Our starting design is a nanobody that sits against a helical face and the neighbouring loops of an anti-sigma factor antagonist from Tissierellia. All the structures here, and every effect on binding, come from computer prediction rather than from experiments at the bench.

The target sequence: MDVIKKDGIFYLSGEFDIFHAGNVESKIMEDYDKKSDLILDFSGVTFMDSTGLGILISMLKELEEDGNTILVKNATKRIKKVFEITELDKVFGIND

The starting nanobody: EVQLVESGGGLVQAGGSLRLSCVASGITIGHNVMAWYRQPPGNERDWVATIAGDYTKYADSVKGRFTVSRDNAKNTLYLQMNSLEPEDTATYYCWDDREDIWGQGTLVTVSS

Backbone model:
Amino acid sequence: MDVIKKDGIFYLSGEFDIFHAGNVESKIMEDYDKKSDLILDFSGVTFMDSTGLGILISMLKELEEDGNTILVKNATKRIKKVFEITELDKVFGIND
Amino acid sequence: EVQLVESGGGLVQAGGSLRLSCVASGITIGHNVMAWYRQPPGNERDWVATIAGDYTKYADSVKGRFTVSRDNAKNTLYLQMNSLEPEDTATYYCWDDREDIWGQGTLVTVSS
Repeated sequence: MDVIKKDGIFYLSGEFDIFHAGNVESKIMEDYDKKSDLILDFSGVTFMDSTGLGILISMLKELEEDGNTILVKNATKRIKKVFEITELDKVFGIND
Repeated sequence: EVQLVESGGGLVQAGGSLRLSCVASGITIGHNVMAWYRQPPGNERDWVATIAGDYTKYADSVKGRFTVSRDNAKNTLYLQMNSLEPEDTATYYCWDDREDIWGQGTLVTVSS
């Protein structure tokens, strides 16, 4: 799974699951600007399991200590369903 | 072949309990996002409960009455349904996100 930062946005691509999400949290948090909300672009994310969700929740807890949140942009319909049925869609701004 | 098979449905009086099972074969479900849905007669399929690791969520209509759980050793998803009401009458389906597959469903009928 790849993470690329461009213009203050982190672009994720691949499978966000137990097998592929190894260093995603550390890669994001090393380059994240702590003064603003974390913006994640999910247009390249093809799948997400409970490991991927756990990573997002872990980062969210850390950001909330500074009054910031995580916004997930451009998730596919399949990934949006996961956020909706966990009731995390509003938390991560899935529908804008 | 990847397959989900629900069982445990039947006829129960209001106030009763049932436990539904969803046995998975051809996949290992322990890290998957999985959910229960139900389709009341003549209506659309509605979300009931989700499990993702230790994280669980429930539709408001079933909170406090239904419990979703998973036994990874048996590769089985469960739905414990307590304090059943006639409005809970539906065909219940399990769903697995990784394969985007549904079971064939198990009918629950709650009589007053």

Residues are numbered sequentially along each chain, without an antibody numbering scheme. In CDR1, the binder's His31 hydrogen-bonds to target Ser50, while Tyr55 in CDR2 lies against target Ile57, Thr86 and Leu88. The binder's Trp47, Thr50 and Trp95 gather around target Ile85. From CDR3, Asp97 forms a salt bridge with target Arg78, and Arg98 pairs with target Asp17 and Asp49.

Each variant is built from the best design so far, the incumbent, and compared with it.

## Arg98Asn

We begin in CDR3 with Arg98Asn, and the modelled interface deteriorates sharply. Arginine bridges to target Asp17 and Asp49, rests against Phe47 and shares a backbone hydrogen bond with Arg78. With the short, neutral asparagine, no reliable binding pose emerges. Losing a positive charge beside acidic residues is a likely cause, and the starting design stays.

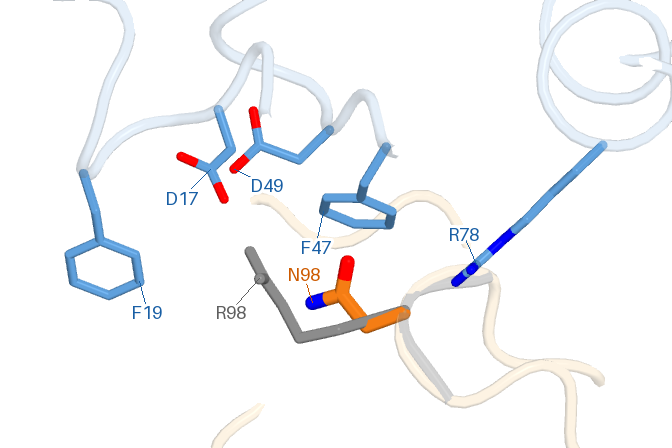
Arg98Asn laid onto the earlier design's pose near target Asp17, Phe47, Asp49 and Arg78, with the old side chain gray, the new one orange and the target's residues blue. Here and below, any dashes link polar atoms that lie close in one sampled model; the text goes by what most predictions agree on, which may be fewer bonds.

## Asn32Asp and Val33Ile

With Asn32Asp and Val33Ile together in CDR1, the modelled interface improves. Position 32 has no consistent contact with the target before or after. Isoleucine at 33 keeps valine's contacts with target Asp49 and Val82 and also reaches Ser50. Its extra carbon may fill the space more snugly, though we cannot separate the two edits. Both are carried forward.

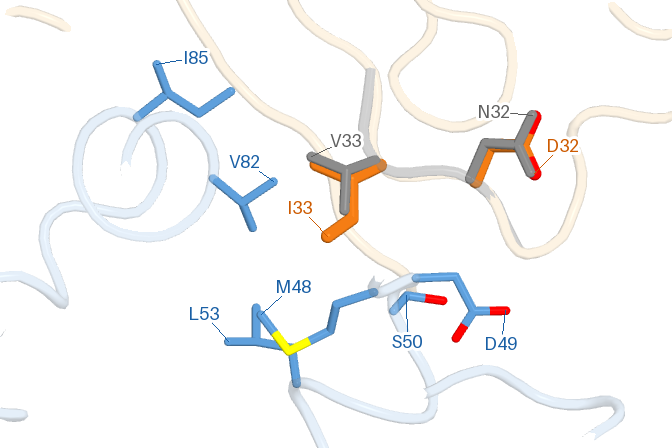
Val33Ile and Asn32Asp, with target Asp49, Ser50, Leu53 and Val82.

## Ala52Leu

Next comes Ala52Leu in CDR2, and the modelled interface deteriorates badly. Alanine's small methyl group sits against target Ser50, whereas the leucine variant cannot be placed with confidence. We can infer that there is little room here, and we keep the incumbent.

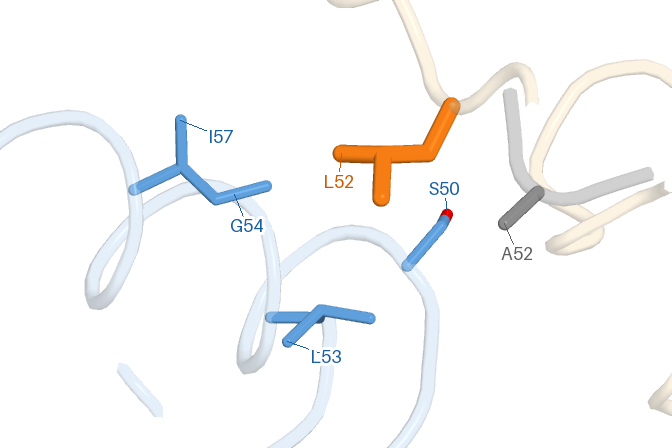
Ala52Leu, with target Ser50, Leu53, Gly54 and Ile57.

## Thr56Ile

The modelled interface improves with Thr56Ile, also in CDR2. Neither the polar threonine nor the hydrophobic isoleucine touches the target consistently, and the neighbouring binder Lys57 loses its contact with target Glu87. The contacts do not explain the gain, but this variant becomes the incumbent.

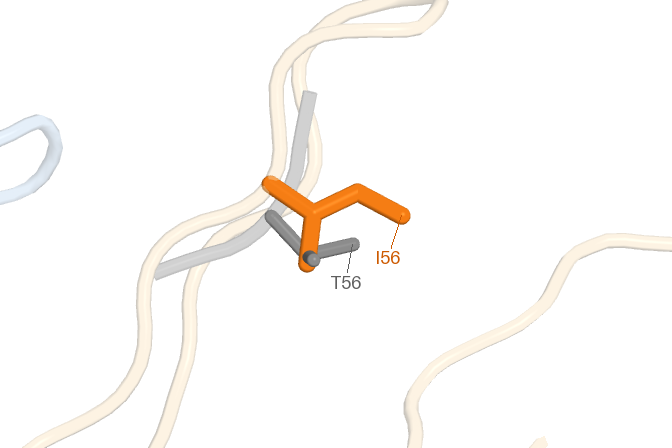
Thr56Ile, with no target residue close enough to be drawn.

## Ala52Met

Ala52Met returns us to CDR2, where the modelled interface deteriorates steeply. In place of alanine's close fit against target Ser50, we get no dependable pose. Methionine is unbranched and more flexible than leucine, so its similar result suggests that size is the difficulty. Alanine stays.

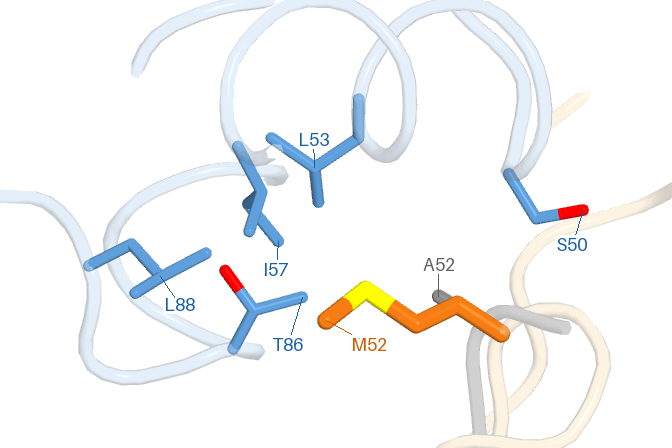
Ala52Met, with target Ser50, Leu53, Ile57, Thr86 and Leu88.

## Lys57Ile and Asp97Ile

Here Lys57Ile in CDR2 joins Asp97Ile in CDR3, and the modelled interface deteriorates by a wide margin. The binder's new Ile57 keeps lysine's contact with target Thr86 and adds Glu87. Its Ile97 meets target Phe47 and Val82 but gives up aspartate's backbone hydrogen bond with Arg78.

Elsewhere, binder Tyr55 loses target Leu88, and binder Arg98 loses its salt bridge to target Asp49. The added hydrophobic contacts apparently fail to make up for these losses. Either edit could be responsible, and neither is kept.

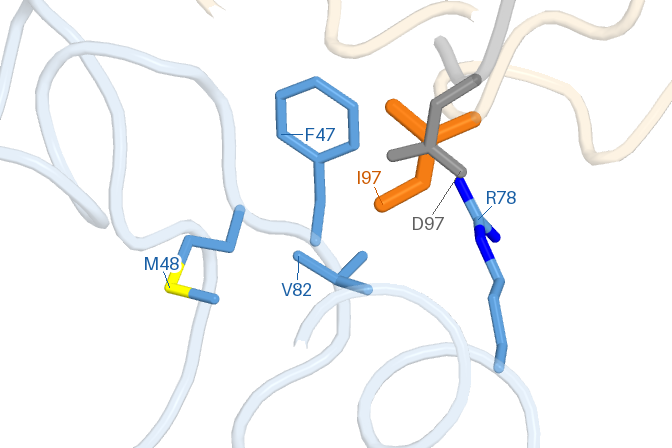
Asp97Ile, with target Phe47, Met48, Arg78 and Val82.

## Gly53Ile and Lys57Pro

Pairing Gly53Ile with Lys57Pro in CDR2 makes the modelled interface deteriorate severely. Glycine only grazes target Ser50, while isoleucine presses against it and gains a backbone hydrogen bond, as does binder Asp32. Proline still touches target Thr86, just as lysine does.

These contacts do not account for the decline. Removing a glycine and adding a proline both restrict the backbone, so the loop may be strained. The incumbent stands.

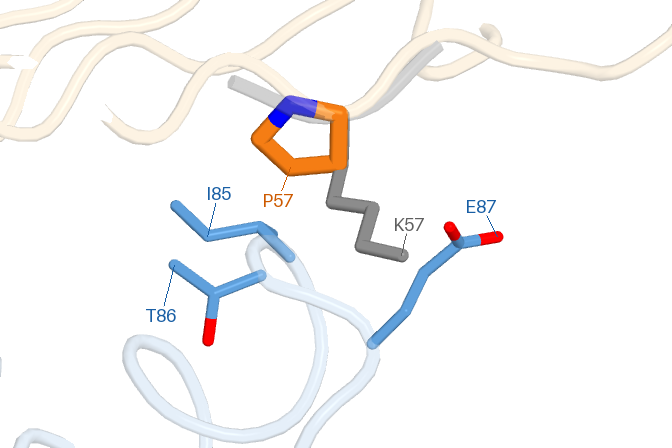
Lys57Pro, with target Ile85, Thr86 and Glu87.

## Tyr55Trp and Tyr58Asn

Under Tyr55Trp and Tyr58Asn, both in CDR2, the modelled interface is essentially unchanged. Tryptophan preserves tyrosine's contacts with target Ile57, Thr86 and Leu88, including the hydrogen bond to the Thr86 backbone. Both side chains offer an aromatic face and a hydrogen-bond donor, which may explain the match.

Position 58 only brushes target Glu87 in either form, and binder Asp60 now comes near that same negative charge. We stay with the incumbent.

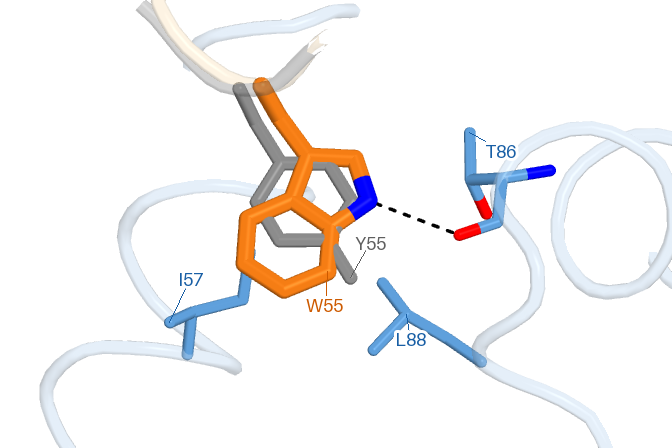
Tyr55Trp, with target Ile57, Thr86 and Leu88.

## Tyr55Ala and Arg98Glu

Now we take Tyr55Ala in CDR2 with Arg98Glu in CDR3, and the modelled interface deteriorates drastically. No trustworthy pose remains. Alanine lacks the ring that covers target Ile57, Thr86 and Leu88, and glutamate would bring a negative charge to target Asp17 and Asp49, where arginine makes salt bridges. Either change could plausibly do the damage, and both are dropped.

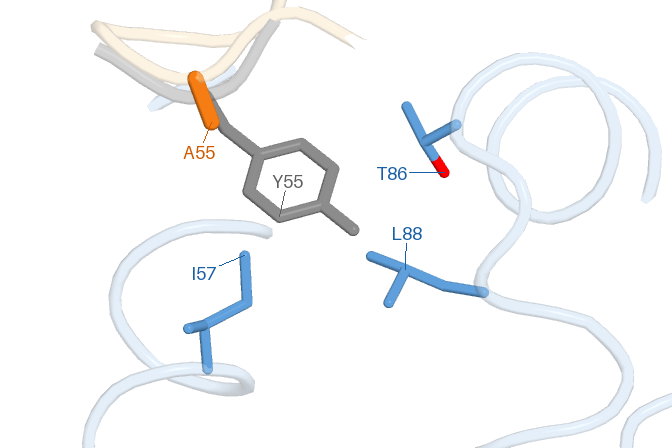
Tyr55Ala laid onto the earlier design's pose, with target Ile57, Thr86 and Leu88.

## Ala52Ile

For Ala52Ile in CDR2, the modelled interface deteriorates greatly. This time we have a pose to inspect, in which isoleucine keeps alanine's contact with target Ser50 and extends to Ile85 and Thr86. Binder His31 gains a hydrogen bond to target Thr51, and binder Arg98 reaches target Phe19.

However, binder Ile33 loses target Asp49 and Ser50, and framework Trp47 loses target Ile85. The extra bulk seems to shift the nanobody out of its seat, so we retain alanine.

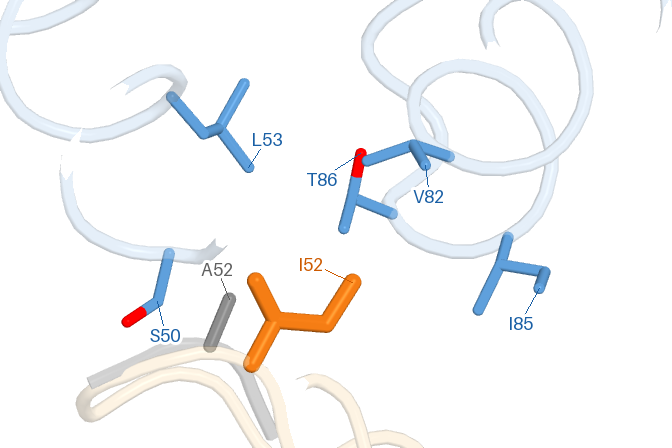
Ala52Ile, with target Ser50, Leu53, Val82, Ile85 and Thr86.

## Arg98Phe

Arg98Phe in CDR3 causes the modelled interface to deteriorate. Phenylalanine keeps the contact with target Phe47 and the backbone hydrogen bond with Arg78, and binder Lys57 regains target Glu87. The salt bridges to target Asp17 and Asp49 disappear, however. An uncharged ring appears to be a poor substitute beside these acids, and arginine remains.

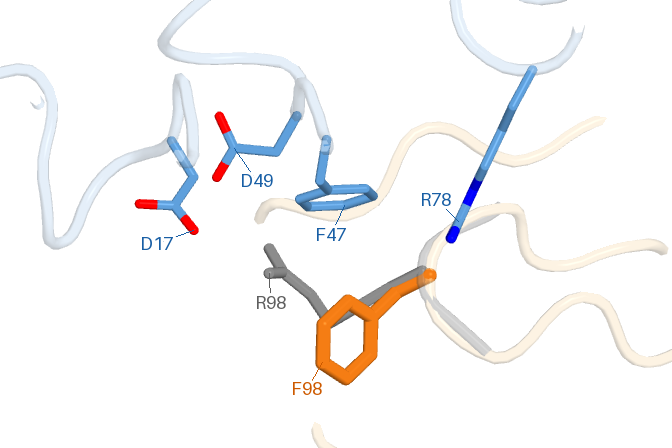
Arg98Phe, with target Asp17, Phe47, Asp49 and Arg78.

## Tyr58Phe

With Tyr58Phe in CDR2, the modelled interface holds about level. Both rings make only glancing contact with target Glu87, so the hydroxyl group probably contributes little. The incumbent keeps its place.

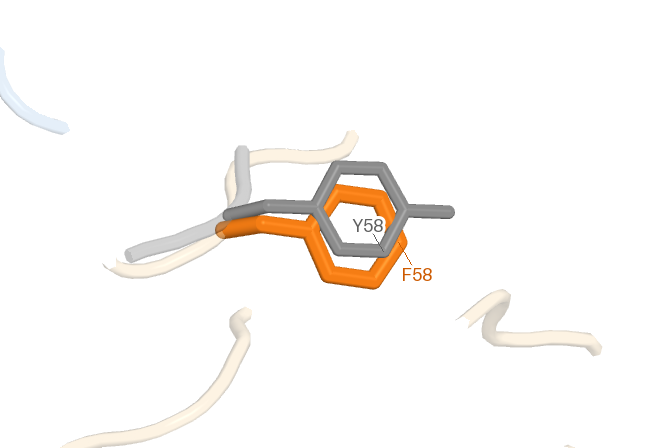
Tyr58Phe, with no target residue close enough to be drawn.

## Arg98Ser

The modelled interface deteriorates when we make Arg98Ser in CDR3. Serine, like phenylalanine, retains target Phe47 and the backbone bond with Arg78 while losing the salt bridges to Asp17 and Asp49.

Similar results from such different side chains point to the missing charge. That fits asparagine too, although the contacts do not tell us why it fares so much worse in the starting design. We keep arginine.

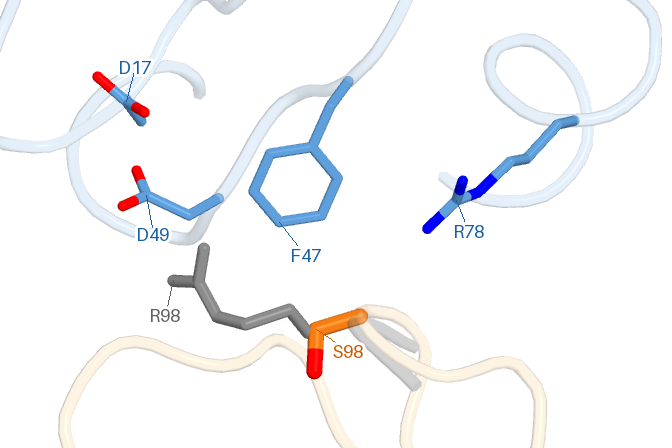
Arg98Ser, with target Asp17, Phe47, Asp49 and Arg78.

## Asp97Asn

One position earlier in CDR3 we try Asp97Asn, and the modelled interface improves. In the incumbent, aspartate has a backbone hydrogen bond with target Arg78 but no longer shows the starting salt bridge. Asparagine keeps that bond and adds one to the backbone of target Met48.

Its amide can donate a hydrogen bond, which a charged aspartate side chain cannot, and this probably explains the gain. The edit is carried forward.

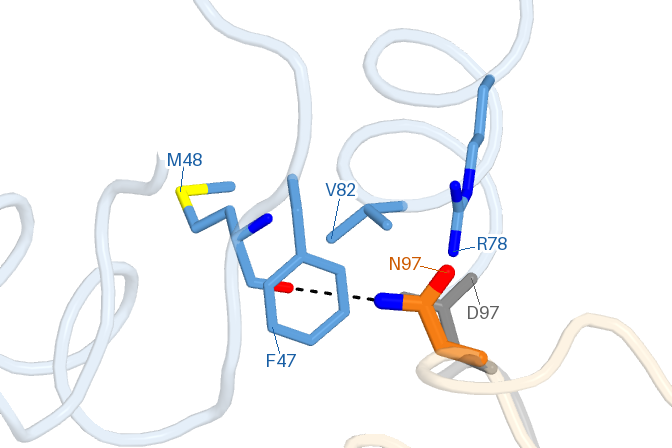
Asp97Asn, with target Phe47, Met48, Arg78 and Val82.

## Ala52Met with Asn97

We revisit Ala52Met in CDR2 on the new incumbent, and the modelled interface deteriorates heavily. Alanine still nestles against target Ser50, and methionine again leaves the pose uncertain. The change in CDR3 does not seem to relieve the crowding, so the edit is discarded.

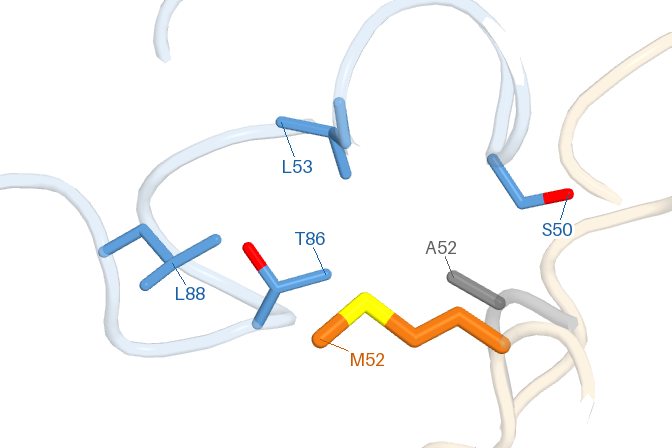
Ala52Met, with target Ser50, Leu53, Thr86 and Leu88.

## Ile33Pro

In CDR1, Ile33Pro leads the modelled interface to deteriorate a great deal. Proline keeps target Asp49 and Ser50 but trades Val82 for Leu53. The binder's Trp47 and Thr50 both lose target Ile85, and the hydrogen bond from binder Thr50 goes too.

Other contacts form, with binder Tyr37 meeting target Ile85, binder Thr50 meeting target Thr86, and binder Asn97 meeting target Val82. The rigid ring probably tilts the nanobody into a poorer fit, and isoleucine stays.

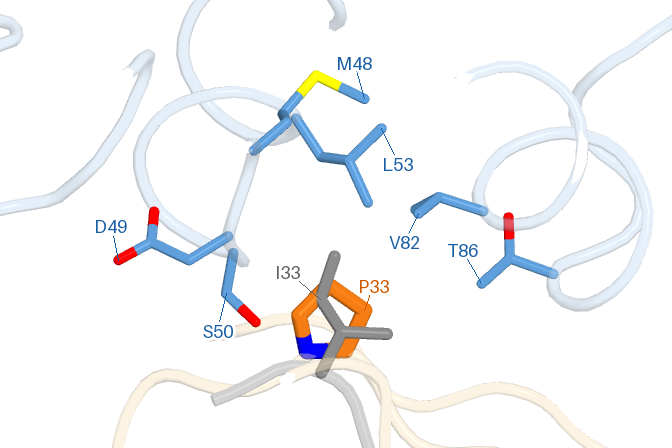
Ile33Pro, with target Met48, Asp49, Ser50, Leu53, Val82 and Thr86.

## What the target asks for

The best design carries Asn32Asp, Val33Ile, Thr56Ile and Asp97Asn. Its modelled interface is confidently placed and improves greatly on the start.

Its sequence: EVQLVESGGGLVQAGGSLRLSCVASGITIGHDIMAWYRQPPGNERDWVATIAGDYIKYADSVKGRFTVSRDNAKNTLYLQMNSLEPEDTATYYCWDNREDIWGQGTLVTVSS

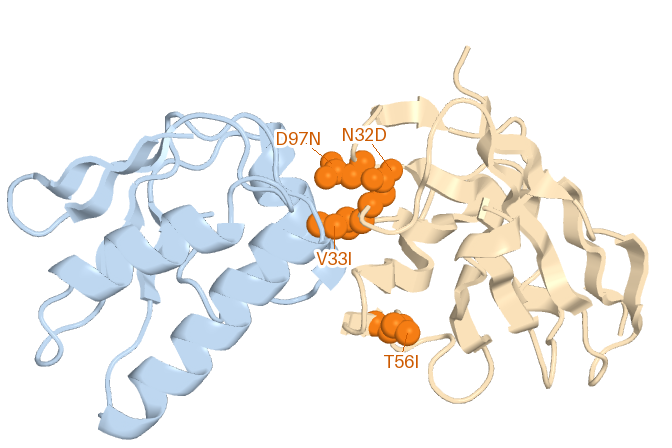
The whole final complex, with the target pale blue, the binder pale orange and the side chains that differ from the start as orange spheres.

In CDR3, the predictions favor a long, positive side chain at 98, where arginine retains its salt bridge to target Asp49 in the final design. At 97 they favor a neutral amide that can bond to the backbone of target Met48.

Along the helical face, they favor a branched hydrophobic residue at binder position 33 against target Val82, a small one at 52 against target Ser50, and an aromatic donor at 55 over target Ile57, Thr86 and Leu88. The binder's His31, Trp47, Thr50 and Trp95 are never edited but hold target Ser50 and Ile85 in the final model. Position 58 appears tolerant, and Asp32 and Ile56 are retained without a clear contact role.

The predictions argue against bulk at binder position 52, proline at 33 and loss of the positive charge at 98. They also caution against new contacts that come at the cost of the existing hold on target Asp49 and Ile85.